Interviewer: The target is an Acidithiobacillales gamma-butyrobetaine hydroxylase-like N-terminal domain-containing protein: MSDPRTQPLEIRPLMISRVMEVDWADGHTSRLTFEHLRVECPCAECKGHTPDQAQIVTGKEHVSVVEVVPVGHYAVQLHFSDGHNTGIFTWEYLRRLDAE

The starting design is a 78-residue minibinder: SPSEAPNIVMLPASVSDKLVEDFKASVRRRLREQGIPAEASSNIHGGYHWLFYTVTDRDYERLFDIARIARAELEAAQ

A model of the two together, with the target as the first chain:
């Protein structure tokens, strides 16, 4: 049986509050600001191929999530209003960002 | 257009095609009854039915309520 903590039921990008909400099968709702998602984007462009290549991402207070694209059964690709669209956010990663 | 990322409802692939269509029809009917313009699409991907609903920002709260009702109807029918 799949882990309900990381099984999404609904994803709501709320443009006014600049928050992406995710309802999970265990009854929890994650609220992740668009800025937090952009700053913590896991792609190679932001994190590099090695730890010493990681970039510090700043100045993204006004960024929005403008598109959510399914990736397999385990993730979404988020497109941001600044044109950044290379990040693949797994359900596990999204749930973990909520704890941070 | 001012529309941004869609609201995404995920139903497990184990939900019967009939119940998925009933869900979609319930949402479509309720949007029409409330005069809410919406774009809707769907596909099956990764073990889920992905249902995409795009409305303007002012209608998100009403869409969320409509989706909640339609999900309750689906759960009652299972």
């Amino acid at each position: 049986m799949s882990d309900p903590r990381t099984q999404p039921l609904e994803i709501r990008p709320l443009m006014i509050s600049r928050v992406m909400e995710v309802d999970w099968a265990d009854g929890h709702t994650s609220r992740l600001t668009f800025e937090h998602l952009r700053v913590e984007c896991p792609c190679a462009e932001c994190k590099g191929h090695t730890p010493d290549q990681a970039q510090i991402v700043t100045g993204k207070e006004h960024v929005s999530v403008v598109e959510v694209v399914p990736v397999g059964h385990y993730a979404v690709q988020l497109h941001f209003s600044d044109g950044h669209n290379t990040g693949i956010f797994t359900w596990e990663y999204l749930r973990r960002l909520d704890a941070e | 257009s001012p529309s941004e990322a869609p609201n995404i409802v995920m139903l497990p692939a184990s939900v019967s095609d009939k119940l998925v269509e009933d869900f979609k029809a319930s949402v479509r009917r309720r949007l029409r009854e409330q005069g809410i313009p919406a774009e809707a699409s769907s596909n099956i991907h990764g073990g889920y039915h992905w249902l995409f609903y795009t409305v303007t920002d002012r209608d998100y709260e009403r869409l969320f309520d409509i989706a909640r009702i339609a999900r309750a109807e689906l759960e009652a029918a299972q």

How does it sit?

Designer: All structures and binding effects here are predictions, not measurements. The binder's first strand pairs with a target strand, Ile8 and Met10 making backbone hydrogen bonds to target Ile11 and Leu9. Binder His45 and Trp50 rest against target Pro70, and the binder's second helix adds further contacts.

Interviewer: Binder Ile8 nestles against target Ile11 and Val68. Does isoleucine 8 to tryptophan leave binding unchanged?

Designer: No, predicted binding drops sharply. No reliable bound arrangement emerges; the indole is probably too bulky here.

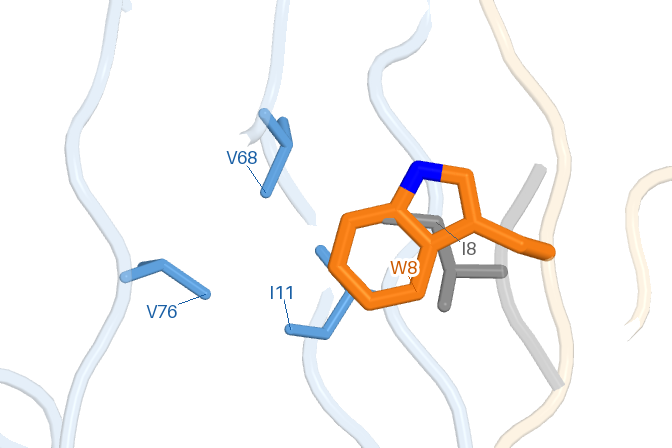
Isoleucine 8 to tryptophan, old side chain gray and new orange, with target Ile11, Val68 and Val76 in blue. In every panel, a dashed line is a polar contact in that particular model; the text follows the consensus of the predictions, so the two can differ.

Interviewer: Describe how histidine 45 to tryptophan, at the second strand's contact with target Pro70, compares with the template, our best design so far.

Designer: It is predicted to bind more weakly. Its placement is uncertain, so crowding by the larger ring is only a guess.

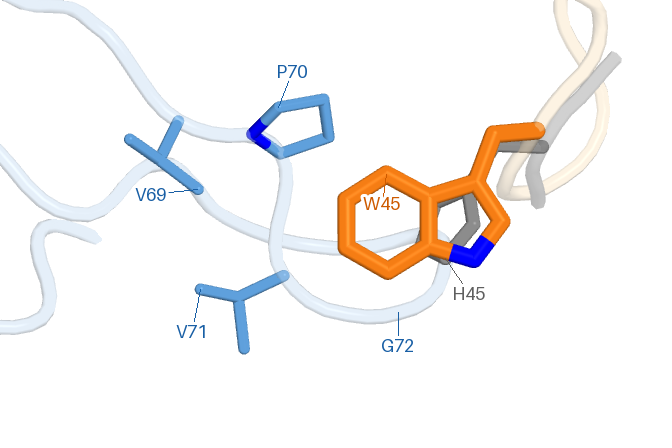
Histidine 45 to tryptophan, with target Val69 through Gly72.

Interviewer: Binder Pro6 grazes target Ile11 and Pro13. Would ordering proline 6 to glutamine give me a better binder?

Designer: Yes, a far better one by prediction, and it becomes the template. Gln6 settles against target Pro13, while binder Ala5 eases away from target Pro13 and Val66. Removing proline's backbone constraint may let the first strand sit better.

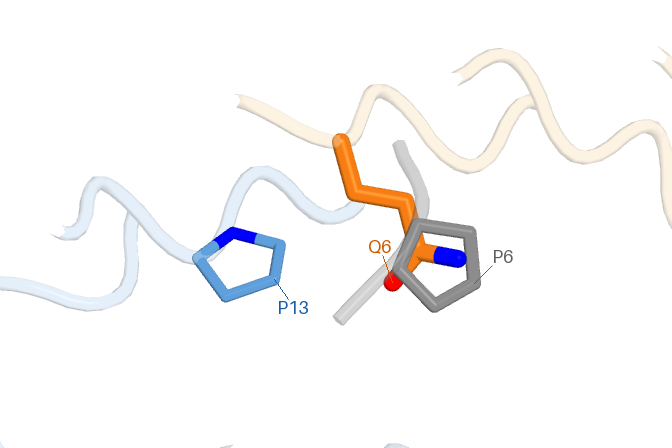
Proline 6 to glutamine, with target Pro13.

Interviewer: Tell me whether isoleucine 8 to methionine, against target Ile11 and Val68, leaves binding better or worse.

Designer: Far worse, as modelled. Met8 keeps those contacts and the backbone pairing. Binder Tyr48 gains target His73, but binder Gln6 and Trp50 lose target Pro13 and Val76, respectively. Flexible methionine may brace the strand less well than branched isoleucine.

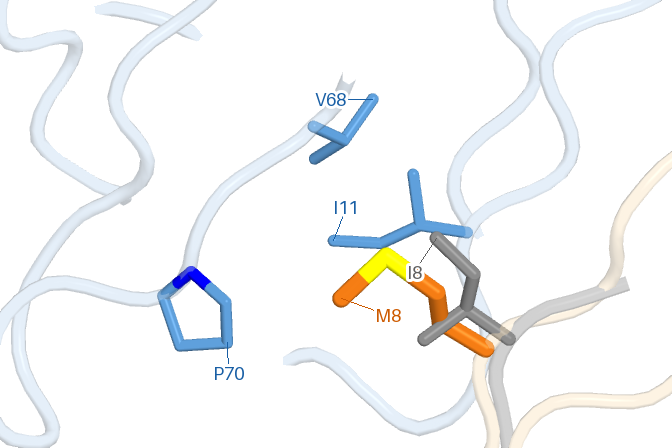
Isoleucine 8 to methionine, with target Ile11, Val68 and Pro70.

Interviewer: Gly46, in a binder loop, brushes target Gly72 and His73. Does glycine 46 to glutamate leave binding unchanged?

Designer: Yes, predicted binding is about the same, so the template stays. Glu46 leans on both residues and binder Tyr48 reaches target His73, but those loop contacts apparently add little.

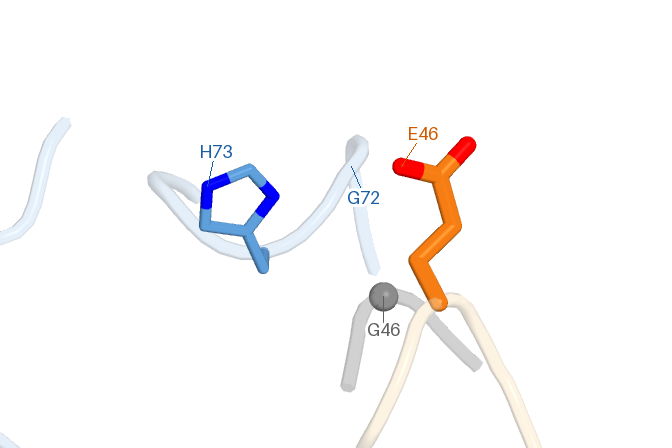
Glycine 46 to glutamate, with target Gly72 and His73.

Interviewer: Binder Ala5 now only skims target Pro13. Describe how the alanine 5 to glutamate variant binds.

Designer: Much more tightly in the prediction, making it the template. Glu5 lies along target Leu14 and Met15 and hydrogen-bonds to the backbone of Met15 and Ile16. Carboxylates accept hydrogen bonds from backbone amides, which plausibly anchors this end of the strand.

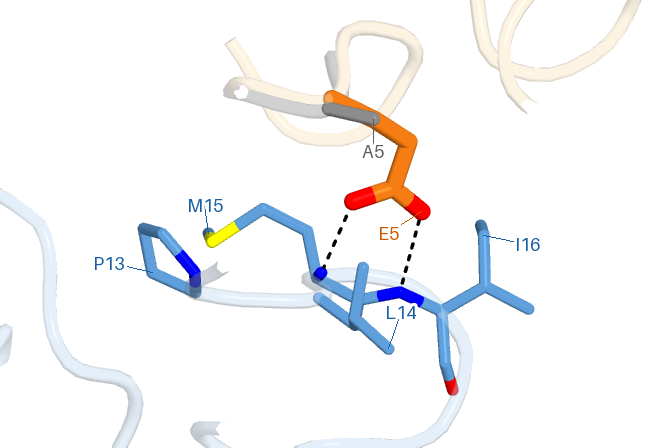
Alanine 5 to glutamate, with target Pro13 through Ile16.

Interviewer: Binder Ile8 still meets target Ile11 and Val68, while binder His45 touches target Pro70 and hydrogen-bonds to the Gly72 backbone. Would isoleucine 8 to valine plus histidine 45 to threonine give me a better binder?

Designer: No, a far worse one is predicted. Val8 loses target Val68, and Thr45 retains only target Pro70. Both may be too short, though their effects cannot be separated.

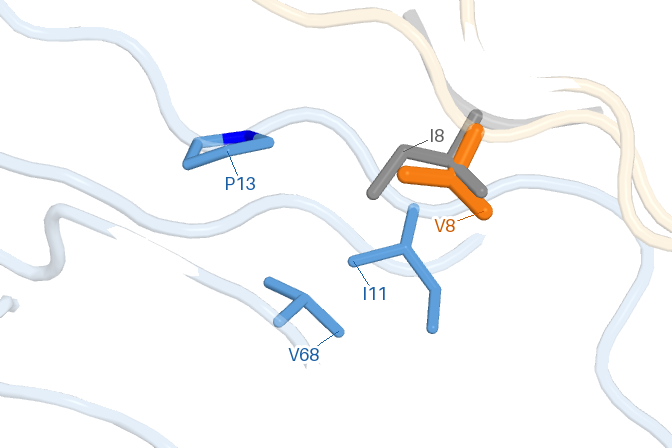
Isoleucine 8 to valine, with target Ile11, Pro13 and Val68.

Interviewer: Take isoleucine 8 to leucine at that same patch, with arginine 68 to tyrosine, where the second helix just reaches target Asp23. Better or worse?

Designer: Computed binding is far worse. Leu8 keeps isoleucine's contacts and adds target Pro13, Tyr68 finds no lasting partner, and binder Tyr60 hydrogen-bonds to target Glu21. The contacts don't explain the drop, and either edit could be responsible.

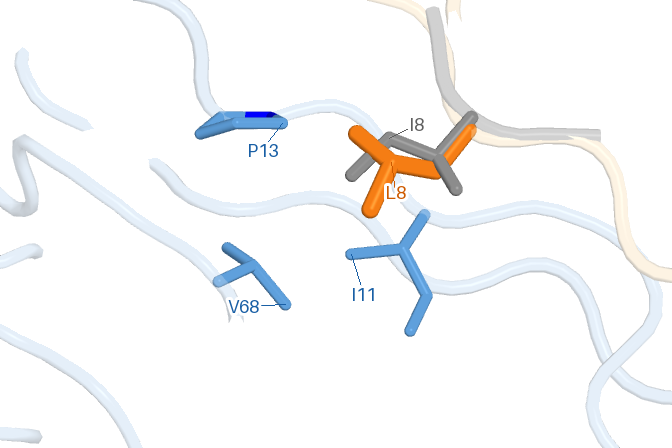
Isoleucine 8 to leucine, with target Ile11, Pro13 and Val68.

Interviewer: On the first strand, Glu4 grazes target Met15, and Asn7 touches target Glu10 and Arg12, hydrogen-bonding to the former. Does glutamate 4 to tyrosine with asparagine 7 to isoleucine leave binding unchanged?

Designer: No, predicted binding goes up, and both edits join the template. Tyr4 remains peripheral; Ile7 keeps both neighbours without the hydrogen bond. Binder Val9 and Tyr60 lose target Glu10 and Arg12, respectively. Both new residues favor strands, which may help, but neither can be credited alone.

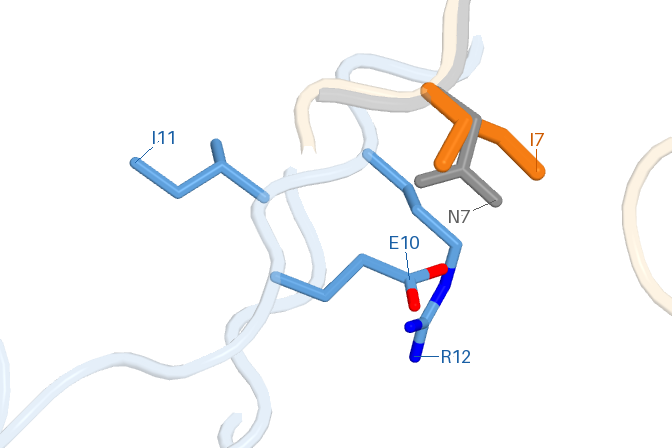
Asparagine 7 to isoleucine, with target Glu10, Ile11 and Arg12.

Interviewer: Binder Gln6 rests on target Pro13. Describe how glutamine 6 to tyrosine compares with the template.

Designer: It is expected to bind more weakly. Tyr6 keeps target Pro13 and adds Met15, and contacts form elsewhere with target Pro8 and Leu9. Those gains leave the decline unexplained.

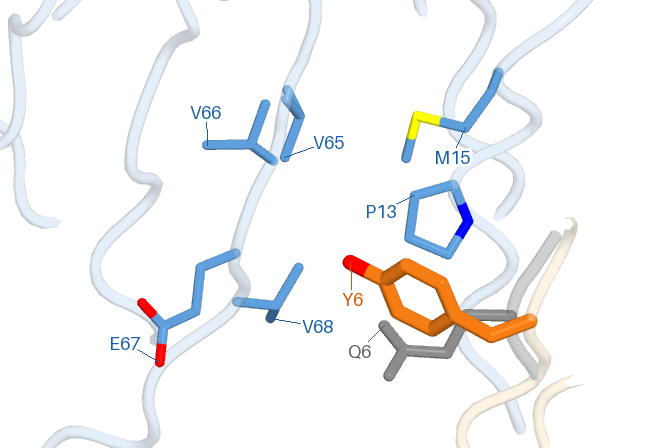
Glutamine 6 to tyrosine, with target Pro13, Met15 and Val65 through Val68.

Interviewer: Trp50, on the binder's third strand, covers target Pro70, Val76 and Trp91. Would ordering tryptophan 50 to tyrosine give me a better binder?

Designer: No, a roughly equivalent one by prediction, so tryptophan stays. Tyr50 keeps only target Pro70, while binder Met10 and Tyr48 gain target Leu9 and Pro8, perhaps compensating for the smaller ring.

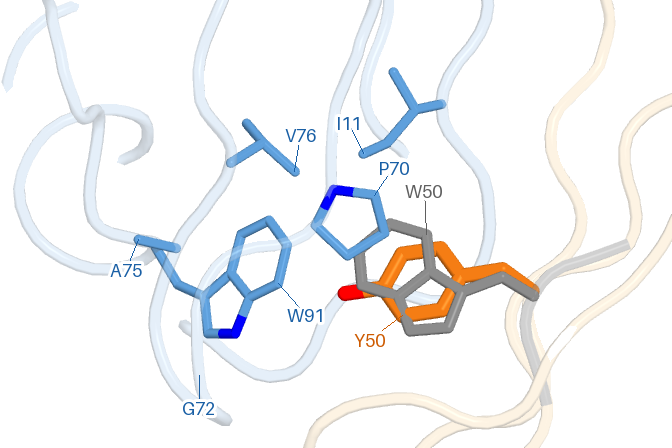
Tryptophan 50 to tyrosine, with target residues including Pro70, Val76 and Trp91.

Interviewer: Binder His45 now spans target Pro70 through Gly72, and second-helix Tyr60 touches target Leu14. Tell me whether histidine 45 to isoleucine with tyrosine 60 to valine is better or worse.

Designer: Worse, as modelled. Ile45 loses target Val71 and the Gly72 hydrogen bond, Val60 loses target Leu14, and contacts shift along the first strand. Isoleucine's side chain cannot hydrogen-bond and valine has little reach, so either could contribute.

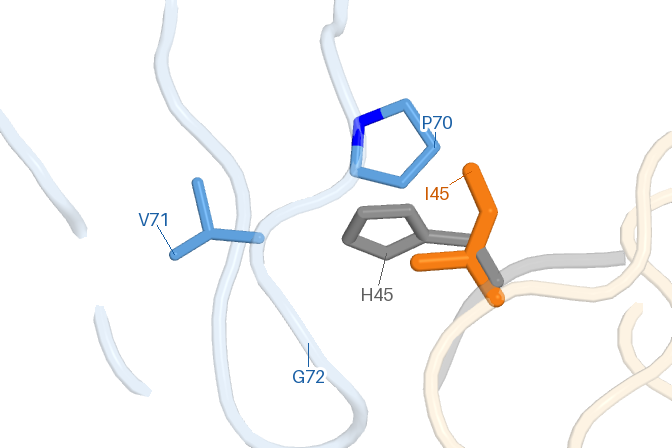
Histidine 45 to isoleucine, with target Pro70, Val71 and Gly72.

Interviewer: Binder Glu5 holds the target backbone at Met15 and Ile16, and binder Gly46 skims target Gly72 and His73. Does glutamate 5 to leucine with glycine 46 to glutamine leave binding unchanged?

Designer: No, predicted binding falls steeply, with no dependable placement. Since position 46 tolerates glutamate, I suspect leucine's inability to make those hydrogen bonds, though this variant doesn't isolate it.

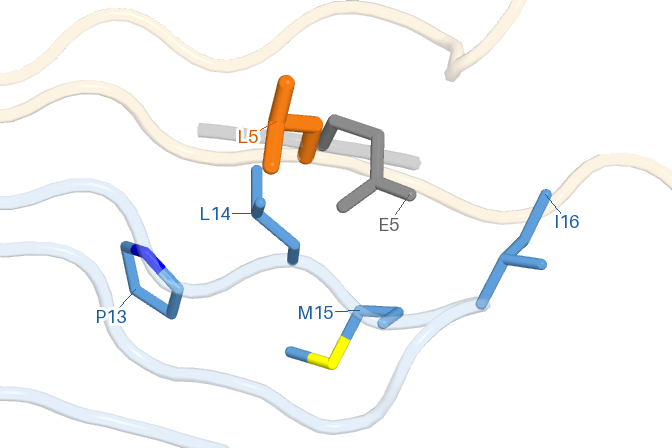
Glutamate 5 to leucine, with target Pro13 through Ile16.

Interviewer: Ser41, on the binder's second strand, has no consistent target contact. Describe how serine 41 to glutamate binds.

Designer: About as the template does, by prediction, so serine stays. Binder Val9 regains target Glu10, but Glu41 also finds no partner, probably explaining the indifference.

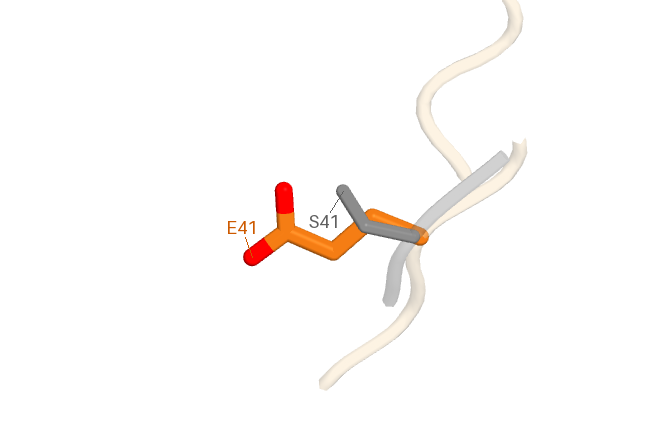
Serine 41 to glutamate, with no target residue near enough to show.

Interviewer: On the second helix, Asp57 meets target Ile16 and Phe64 meets target Arg12. Would aspartate 57 to alanine with phenylalanine 64 to tyrosine give me a better binder?

Designer: No, a computed near-equal, and neither edit is kept. Ala57 scarcely reaches target Ile16, while Tyr64 still lies against target Arg12, suggesting that either ring serves.

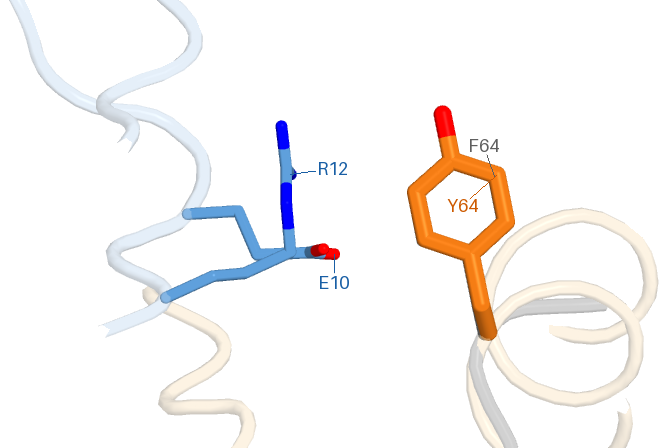
Phenylalanine 64 to tyrosine, with target Glu10 and Arg12.

Interviewer: Binder Ile7 lies against target Glu10 and Arg12. Does isoleucine 7 to arginine leave binding better or worse?

Designer: Far worse, in the prediction. Arg7 forms a salt bridge with target Glu10 but brings its positive charge close to target Arg12. Repulsion, along with losing isoleucine's strand preference, likely outweighs the bridge.

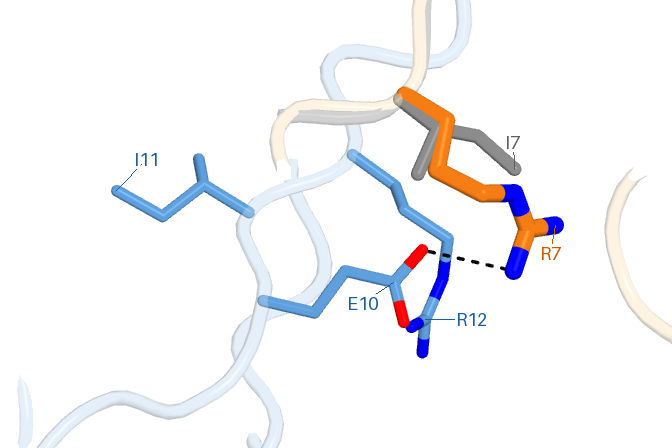
Isoleucine 7 to arginine, with target Glu10, Ile11 and Arg12.

Interviewer: Which design ranks best overall?

Designer: The one combining glutamate 4 to tyrosine, alanine 5 to glutamate, proline 6 to glutamine and asparagine 7 to isoleucine: SPSYEQIIVMLPASVSDKLVEDFKASVRRRLREQGIPAEASSNIHGGYHWLFYTVTDRDYERLFDIARIARAELEAAQ

Its interface is confidently modelled, and its predicted binding is far better than the starting design's.

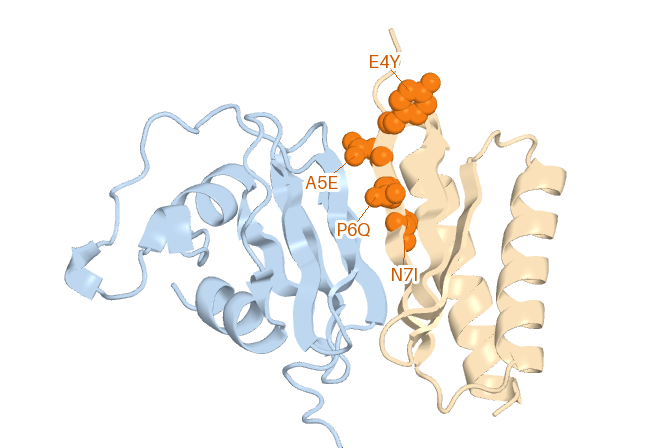
The final complex, target pale blue and binder pale orange, with side chains that differ from the start as orange spheres.

Interviewer: What does this target want from a binder?

Designer: The predictions favor a strand paired with target Leu9 and Ile11. On it, they favor glutamate at 5 to hydrogen-bond the target's Met15 and Ile16 backbone, glutamine at 6 against target Pro13, an uncharged, branched residue at 7, and isoleucine at 8 against target Ile11 and Val68. Around target Pro70, they favor a hydrogen-bonding histidine at binder position 45 and accept tryptophan or tyrosine at 50.

They disfavor proline or tyrosine at 6, arginine beside target Arg12, and every variant here that replaces binder Ile8 or His45. Extra contacts alone do not ensure better predicted binding.